A binder for this site has to solve two chemical problems at once. It must cover a patch of aromatic and aliphatic side chains, presented mostly by helices, while accommodating the acids, lysines and backbone polar groups around that patch. The target is a protein containing a LAGLIDADG homing endonuclease domain, and the binder is an 85-residue miniprotein that meets it mainly with its strands.

Target sequence: MNDVDIAYIAGLFDGEGSIQCKQAWEKKKKHNNDGYRKTYSWRINMEITMTDESVLIWLLEVLGVGTLTKKPRKGKRVDGTKYLMQYRWRCTYRDAFKVCCLLFPYAHTKLDKITQVIEHYTSIPENVVRDNVVNFEHYKMWIKQ

Starting binder: MIKLEDSSFELLKSHNIGDGRLRGLFFDENNNSIYMFIAEIDDDGTFNVDIKNGNVKVEMTVEVPEGSTEEEIAEIIAKELKLLQ

The predicted pose of the binder on its target:
Amino acid sequence: MNDVDIAYIAGLFDGEGSIQCKQAWEKKKKHNNDGYRKTYSWRINMEITMTDESVLIWLLEVLGVGTLTKKPRKGKRVDGTKYLMQYRWRCTYRDAFKVCCLLFPYAHTKLDKITQVIEHYTSIPENVVRDNVVNFEHYKMWIKQ
Amino acid sequence: MIKLEDSSFELLKSHNIGDGRLRGLFFDENNNSIYMFIAEIDDDGTFNVDIKNGNVKVEMTVEVPEGSTEEEIAEIIAKELKLLQ
């Protein structure tokens, strides 16, 4: 990836992107499926939804992470025609961390959310969860591409 | 890739974001972690540097020779950061 592409992607995310880094309430089944417990889980994702699929195809090719899906819209416009198809590029968790590290030097509007994602994955929580262990050498190699 | 002499830090990426500000990332080999930094030049030619990740937050100032490149500035920051470890 060259600096021109990274800067363009950062601008695209600043204008069109959505970044979540928050704890959300959810209900999870207890052990033995004997009821539910309430807990907070991290929701960490990045996404862009657009009617222009070609930009999102290019984004997926350049980043090499995430998924591209179709998002059909229900209903019709005031003139009776159908809405245009929407497309969504999305990545989560460790993939979102990689992209956040890539964009951090270039971002403006989304900088606070990008920073939150990076802080999340570089912190050492008191109760470390195995799936939160990050191999930073791998991310170093990916970011320098 | 910039490996700094007598330092575990590597500059991963930096960008001059205008208005005398430089923003980037260091990889710390010894702690296997990444640090965000923002460096902003003051009126007297020193750089005010904020360095952080999820564990660490450091604020410092560094003197940077006039005409220094982004890589040279990052080298100075990384050298000073090593002294604070």
């Amino acid at each position: 990836m060259n600096d021109v592409d990274i800067a363009y992607i950062a601008g695209l995310f600043d204008g069109e992107g959505s970044i979540q880094c928050k704890q959300a309430w959810e209900k999870k089944k207890k052990h033995n499926n004997d009821g539910y417990r309430k807990t907070y889980s991290w929701r960490i994702n990045m996404e862009i939804t657009m009617t222009d699929e070609s930009v999102l195809i290019w984004l997926l090719e350049v980043l090499g992470v995430g998924t591209l899906t179709k998002k059909p819209r229900k209903g019709k416009r005031v003139d009776g025609t159908k809405y245009l198809m929407q497309y969504r590029w999305r990545c989560t968790y460790r993939d979102a961390f990689k992209v956040c590290c890539l964009l951090f030097p270039y971002a403006h509007t989304k900088l606070d959310k990008i920073t939150q994602v990076i802080e999340h994955y570089t912190s050492i929580p008191e109760n470390v969860v195995r799936d939160n262990v990050v191999n930073f050498e791998h991310y170093k190699m990916w970011i320098k591409q | 890739m910039i490996k700094l002499e007598d330092s575990s830090f590597e500059l991963l990426k930096s960008h001059n974001i205008g208005d005398g500000r430089l923003r980037g990332l260091f990889f710390d080999e010894n702690n296997n972690s990444i640090y965000m930094f923002i460096a902003e030049i003051d009126d007297d030619g020193t750089f005010n540097v904020d360095i952080k990740n999820g564990n660490v937050k450091v604020e410092m100032t560094v003197e940077v020779p006039e005409g220094s490149t982004e890589e040279e500035i990052a080298e100075i920051i990384a050298k000073e950061l090593k002294l604070l470890q």

All structures and binding effects described here are predicted by computation, and none has been measured. Each step makes one or more swaps in the baseline, meaning the best design so far, and is compared with it.

## Step 1: H15L

The binder's H15, in the first strand, lies against target P105 and Y106. Introduced into this binder, H15L is a predicted setback for binding. Leucine touches the same two residues, so the contacts alone do not explain the loss; a flat ring may suit proline and tyrosine better than a branched chain does.

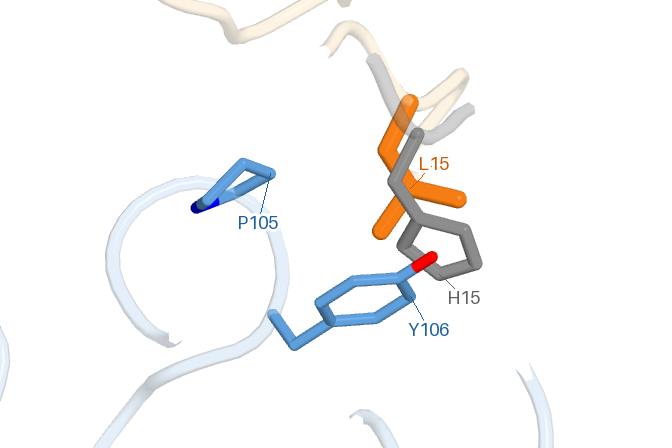
H15L beside target P105 and Y106, with the old side chain gray, the new one orange and target residues blue, as in all the close-ups. These views use one predicted model apiece and draw its polar contacts as dashes; the description keeps to bonds found in a majority of the models.

## Step 2: E10H

In the same strand, binder E10 forms salt bridges with target K140 and K144. The prediction places E10H far below the baseline. No reliable bound arrangement emerges, probably because the shorter, mostly neutral histidine cannot replace a negative charge between two lysines.

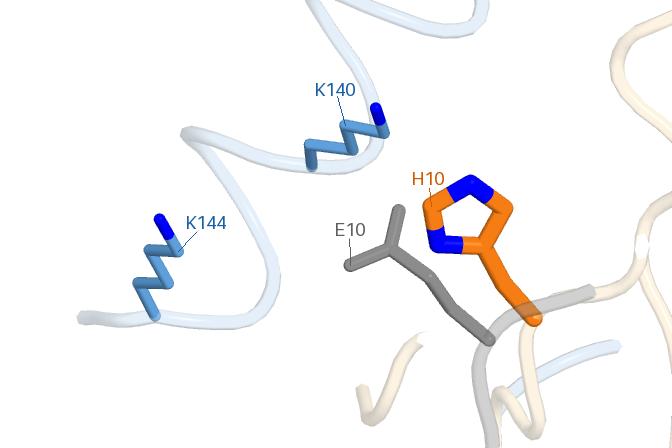
E10H with target K140 and K144.

## Step 3: L11F

The binder's L11 only grazes target K144. Variant L11F shows a computed loss in affinity. Phenylalanine makes the same marginal contact, leaving the cause unclear.

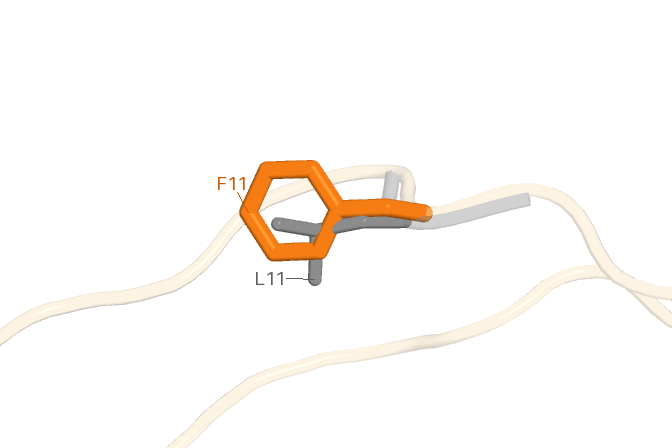
L11F, with no target residue near enough to be drawn.

## Step 4: F27L

Binder F27, in the second strand, rests against target F136 and K140. If F27L is introduced, binding is expected to be severely impaired. Leucine keeps both neighbors, but presumably offers less surface to the target's ring and the hydrocarbon stem of its lysine. Keeping the same partners does not guarantee the same fit.

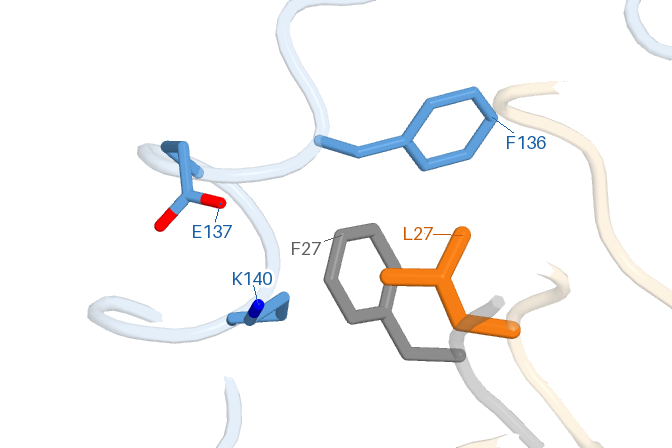
F27L with target F136, E137 and K140.

## Step 5: L12W, L25S and S33V

On the binder, L12 lies against target K140, L25 covers target C101 and F104, and S33 brushes target T122 and F136. The modelled interface with L12W, L25S and S33V is far worse than the baseline's. The variant has no dependable placement on the target. Serine may leave a hydrophobic spot unfilled and tryptophan may crowd its neighbors, but the three effects cannot be separated.

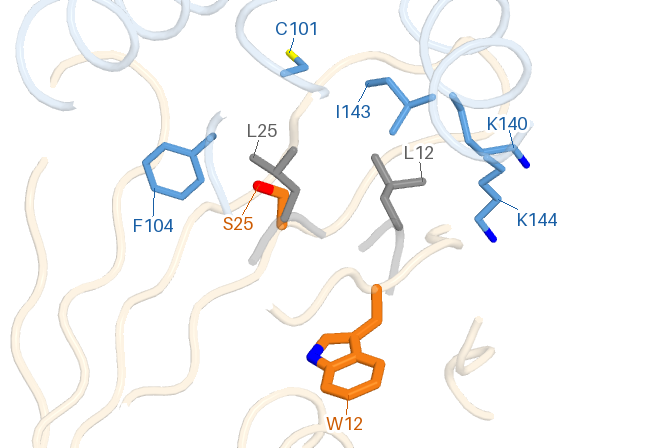
L12W and L25S laid onto the earlier design's pose, with target C101, F104, K140, I143 and K144.

## Step 6: N32D

The binder's N32, in the third strand, touches target F136. With N32D, the predicted hold on the target is neither appreciably tighter nor looser. Aspartate has a similar shape and keeps the contact, which apparently does not depend on the amide. The baseline retains asparagine.

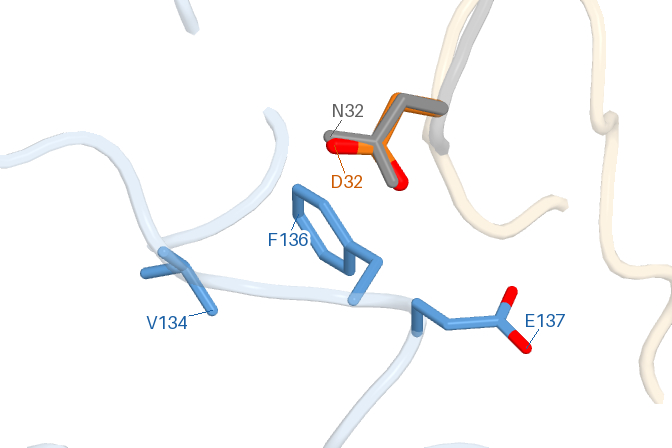
N32D with target V134, F136 and E137.

## Step 7: K13R

Binder K13, in the first strand, forms a salt bridge with target D3 and lies against target I6 and P105. Introduced here, K13R is a predicted improvement for binding, and it becomes the baseline.

Arginine keeps D3 and P105 and gives up I6. It also reaches target Y106 and Q145, and hydrogen bonds to Y106 and the backbone of target I143. Elsewhere, binder L12 gains a backbone-to-backbone hydrogen bond with Q145, and binder N32 bonds to the backbone of target F136 and E137. The likely advantage is arginine's broad guanidinium group, which preserves the positive charge while donating hydrogen bonds in several directions.

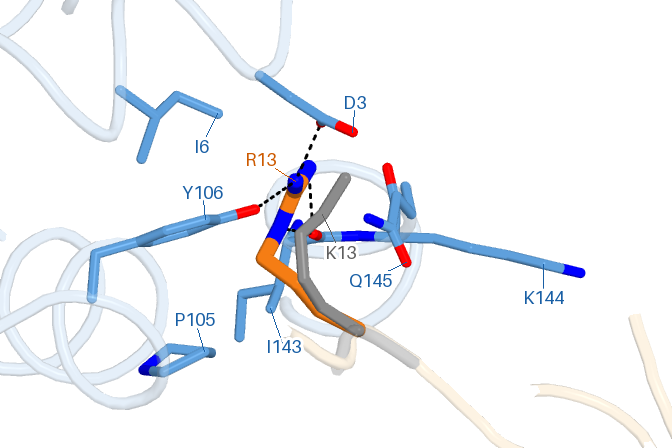
K13R with target D3, I6, P105, Y106, I143, K144 and Q145.

## Step 8: L22V

The binder's L22, in the second strand, has no lasting contact with the target. The calculation puts L22V roughly level with the baseline. Valine makes no steady contact either, which probably explains the indifference, and the swap is not kept.

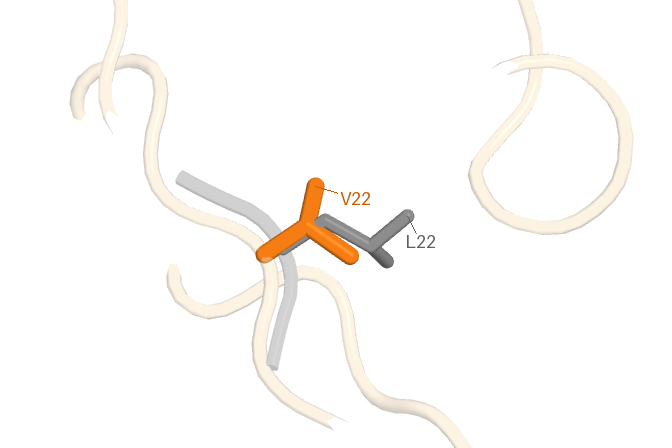
L22V, with no target residue within drawing range.

## Step 9: E10R, R23E and N32S

Binder E10 pairs with the target's two lysines. Binder R23 hydrogen bonds to the backbone of target F104 and A107 and lies along F104, P105 and L111. Binder N32 touches target F136 and bonds to N135 and the backbone of F136 and E137.

The variant with E10R, R23E and N32S shows a large predicted loss in affinity. No convincing complex is found. Arginine at 10 would face like charges, and glutamate at 23 cannot donate hydrogen bonds to backbone carbonyls. Either could be damaging, though no swap is isolated here.

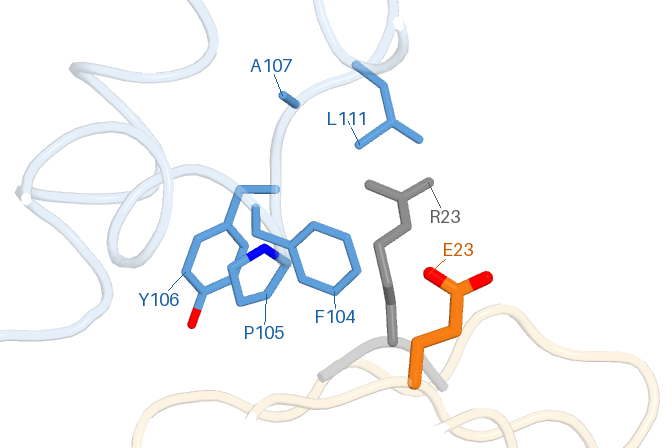
R23E with target F104, P105, Y106, A107 and L111.

## Step 10: S33N, F47Y and L81A

Binder S33, in the third strand, only skims target T122 and F136, while binder F47 and L81, in the fourth strand and a loop, make no steady target contact. If S33N, F47Y and L81A are introduced, the predicted verdict is improvement, and all three enter the baseline.

N33 now sits against both target residues and hydrogen bonds to the T122 backbone. Binder N55 picks up target S123 and a bond to the I124 backbone, while binder N32 loses its bond to target E137. Asparagine's longer reach is a plausible contributor, since Y47 and A81 stay out of the interface, but the gain belongs to the set.

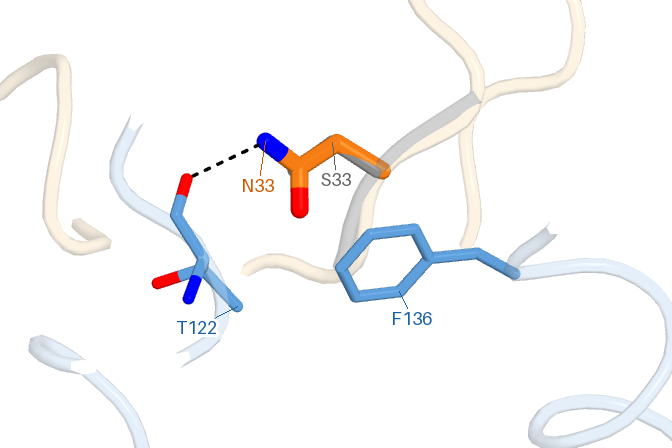
S33N with target T122 and F136.

## Step 11: M36F

The binder's M36, in the third strand, nestles against target F104, T115 and I118. The interface with M36F is predicted to be far worse than the baseline's. The model cannot place this variant with confidence. Methionine can bend to fit among these residues, whereas a rigid ring probably cannot.

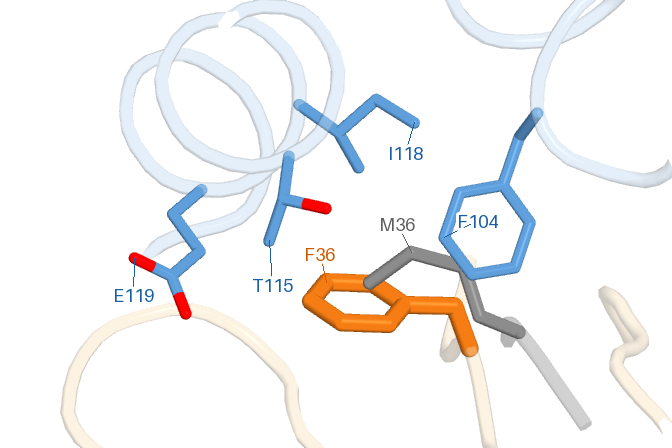
M36F with target F104, T115, I118 and E119.

## Step 12: N32G

In the current baseline, binder N32 hydrogen bonds to the backbone of target V134 and F136. N32G leaves the computed hold about as tight as before, and is not carried forward.

Glycine bonds to F136 through its own backbone. Binder R13 exchanges its packing against target Q145 for contact with I6 and bonds to the K144 and Q145 backbone, while binder E10 loses its packing against K144. Together with N32D, this suggests that the side chain at 32 matters little.

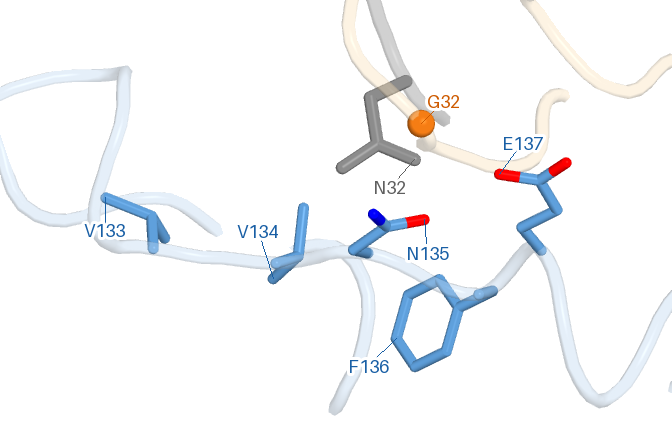
N32G with target V133, V134, N135, F136 and E137.

## Step 13: R23A, L25W and F37G

Binder R23 bonds to the backbone of target F104 and A107, binder L25 covers target C101 and F104, and binder F37 just reaches F104. Introduced together, R23A, L25W and F37G are a major predicted setback. The variant finds no trustworthy binding position. Lost hydrogen bonds at 23, crowding at 25 and a strand loosened by glycine are all possible causes.

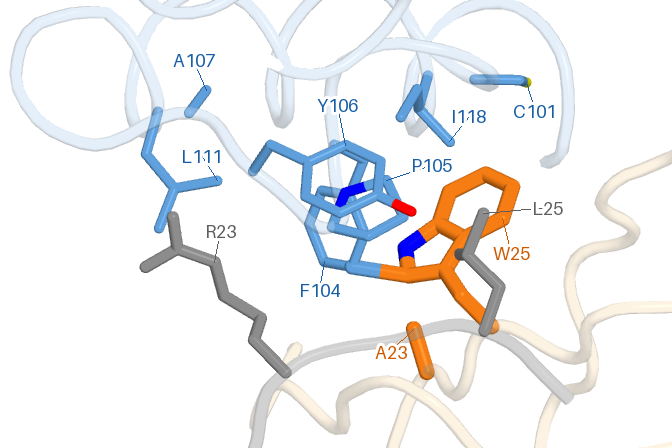
L25W and R23A with target C101, F104, P105, Y106, A107, L111 and I118.

## Step 14: L25F

This swap changes only the binder leucine that covers target C101 and F104. Modelling places L25F far below the baseline. The binding geometry becomes uncertain even though phenylalanine is hydrophobic, suggesting that this spot demands a particular size and shape as well.

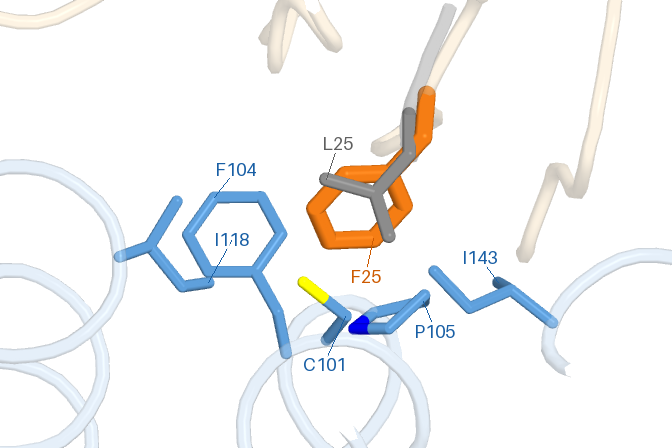
L25F laid onto the earlier design's pose, with target C101, F104, P105, I118 and I143.

## Step 15: N55K

Binder N55, in a loop, touches target S123 and I124 and hydrogen bonds to the I124 backbone. Variant N55K shows essentially no change in predicted affinity, so the baseline stands. Lysine keeps only S123, while binder I34 gains contact with target F97. The lost bond may be worth little at the edge of the site, or the new contact may offset it.

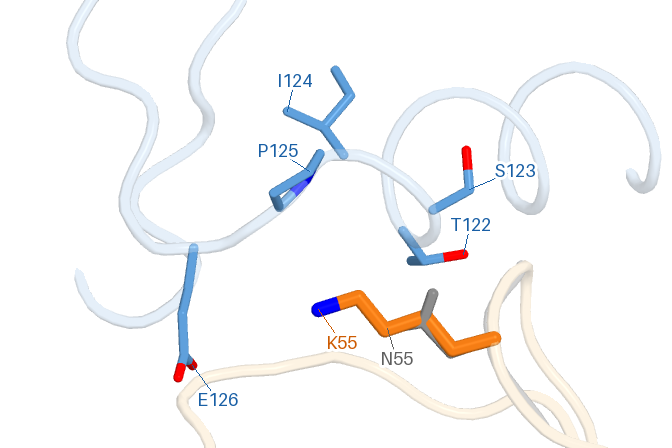
N55K with target T122, S123, I124, P125 and E126.

## Step 16: N53R

In the same binder loop, N53 rests against target T122. If N53R is introduced, the expected result is a severe impairment. Arginine finds no steady partner, binder N55 loses target S123 and its bond to I124, and binder L12 loses target K144. The long side chain may unsettle a loop that needs to lie close to the target.

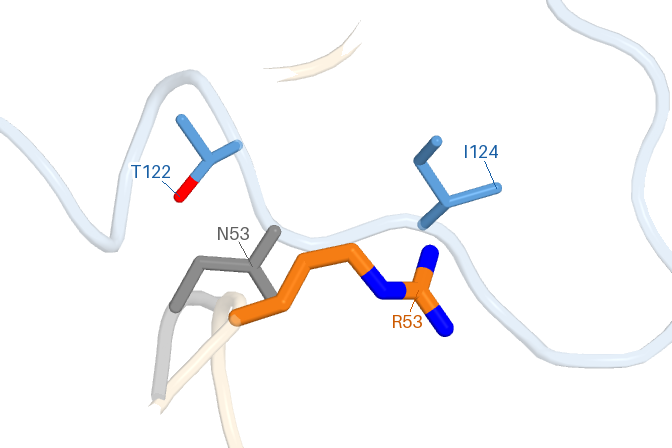
N53R with target T122 and I124.

## Step 17: E10I

Binder E10 both lies against target K140 and K144 and forms salt bridges with them. The computed interface for E10I is far worse than the baseline's. The binder adopts a different pose, with isoleucine touching target I143 instead. Every replacement tried at 10 removes the negative charge, which is the likeliest common explanation.

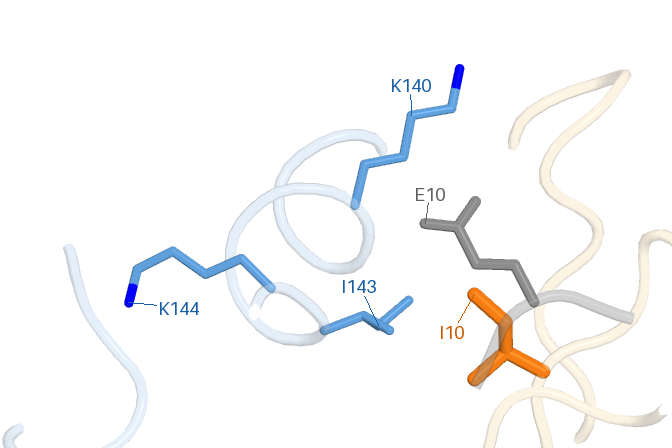
E10I with target K140, I143 and K144.

## Step 18: L25K

Binder L25 is again the residue covering target C101 and F104. With L25K, the predicted hold is much looser. No credible docking results, plausibly because lysine would bury a charge against nonpolar side chains. Taken with the other variants at 25, this points to a need for both hydrophobicity and leucine-like dimensions.

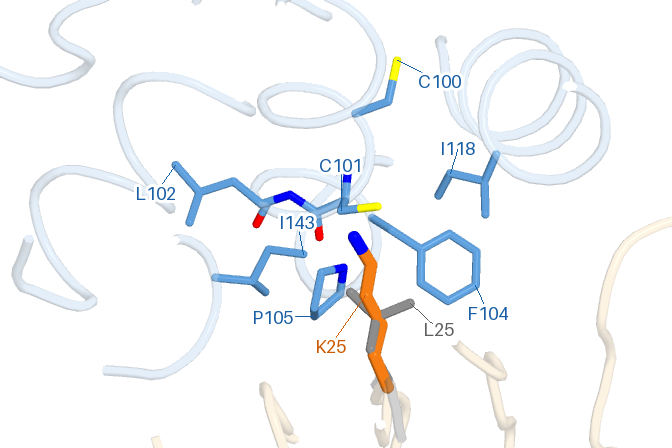
L25K laid onto the earlier design's pose, with target C100, C101, L102, F104, P105, I118 and I143.

## Step 19: L11F, N33A and M36W

Binder L11 grazes target K144, binder N33 touches target T122 and F136 and bonds to the T122 backbone, and binder M36 fits against target F104, T115 and I118. Introduced together, L11F, N33A and M36W are a large predicted setback.

F11 remains marginal, and A33 loses T122 and hardly reaches F136. W36 keeps F104 and I118 but exchanges T115 for target E119 and T122. Binder I17 gains target H108, while binder R13 loses target Y106 and binder N53 loses T122. Tryptophan may be wedging the surfaces apart, consistent with M36F, but L11F was unfavorable alone and N33A removes a hydrogen bond, so no single swap can be blamed.

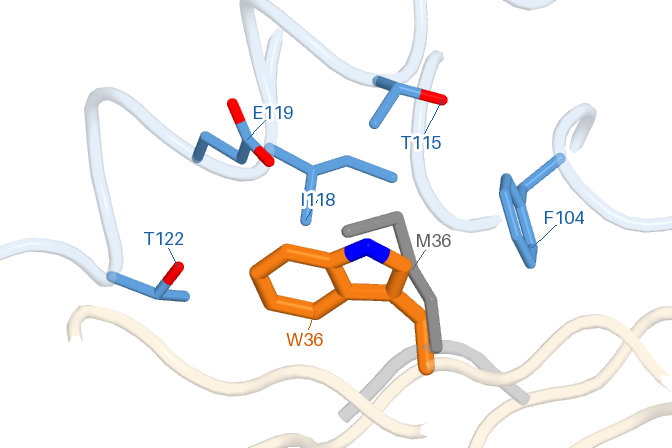
M36W with target F104, T115, I118, E119 and T122.

## What the predictions favor

The best design overall is the one from step 10, carrying K13R, S33N, F47Y and L81A. It is predicted to bind far better than the starting design, and its interface is modelled with confidence.

Final binder: MIKLEDSSFELLRSHNIGDGRLRGLFFDENNNNIYMFIAEIDDDGTYNVDIKNGNVKVEMTVEVPEGSTEEEIAEIIAKEAKLLQ

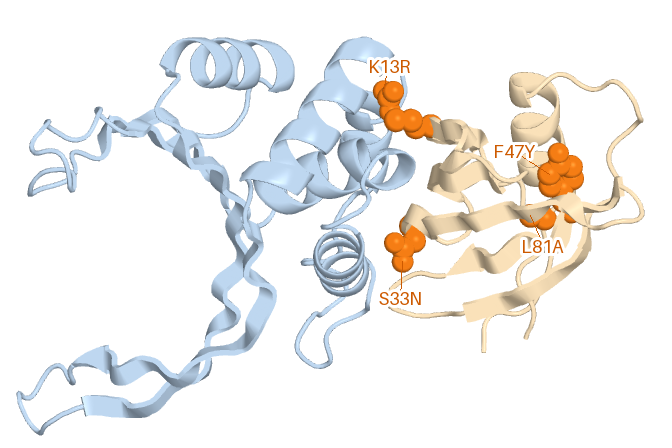
The final complex, with the target pale blue, the binder pale orange and side chains that differ from the start as orange spheres.

At the hydrophobic center, the predictions favor closely fitted binder side chains: leucine at 25 against target C101 and F104, flexible methionine at 36 against F104, T115 and I118, and an aromatic ring at 27 against F136 and K140. Histidine at 15 is preferred to leucine beside target P105 and Y106.

Around that center, they favor an acid at binder position 10 for target K140 and K144, and arginine at 13 for target D3, Y106 and the I143 backbone. Binder R23 and N33 supply hydrogen bonds to the target backbone and look worth keeping, although both were changed only in combinations. Binder K52 pairs with target E119 but was never varied. Positions 22, 32 and 55 tolerate the single swaps tried.

The predictions argue against removing the charge at binder position 10, placing aromatic rings at 11, 25 or 36, putting a charged or small polar residue at 25, shrinking 27 to leucine, and crowding the loop with arginine at 53.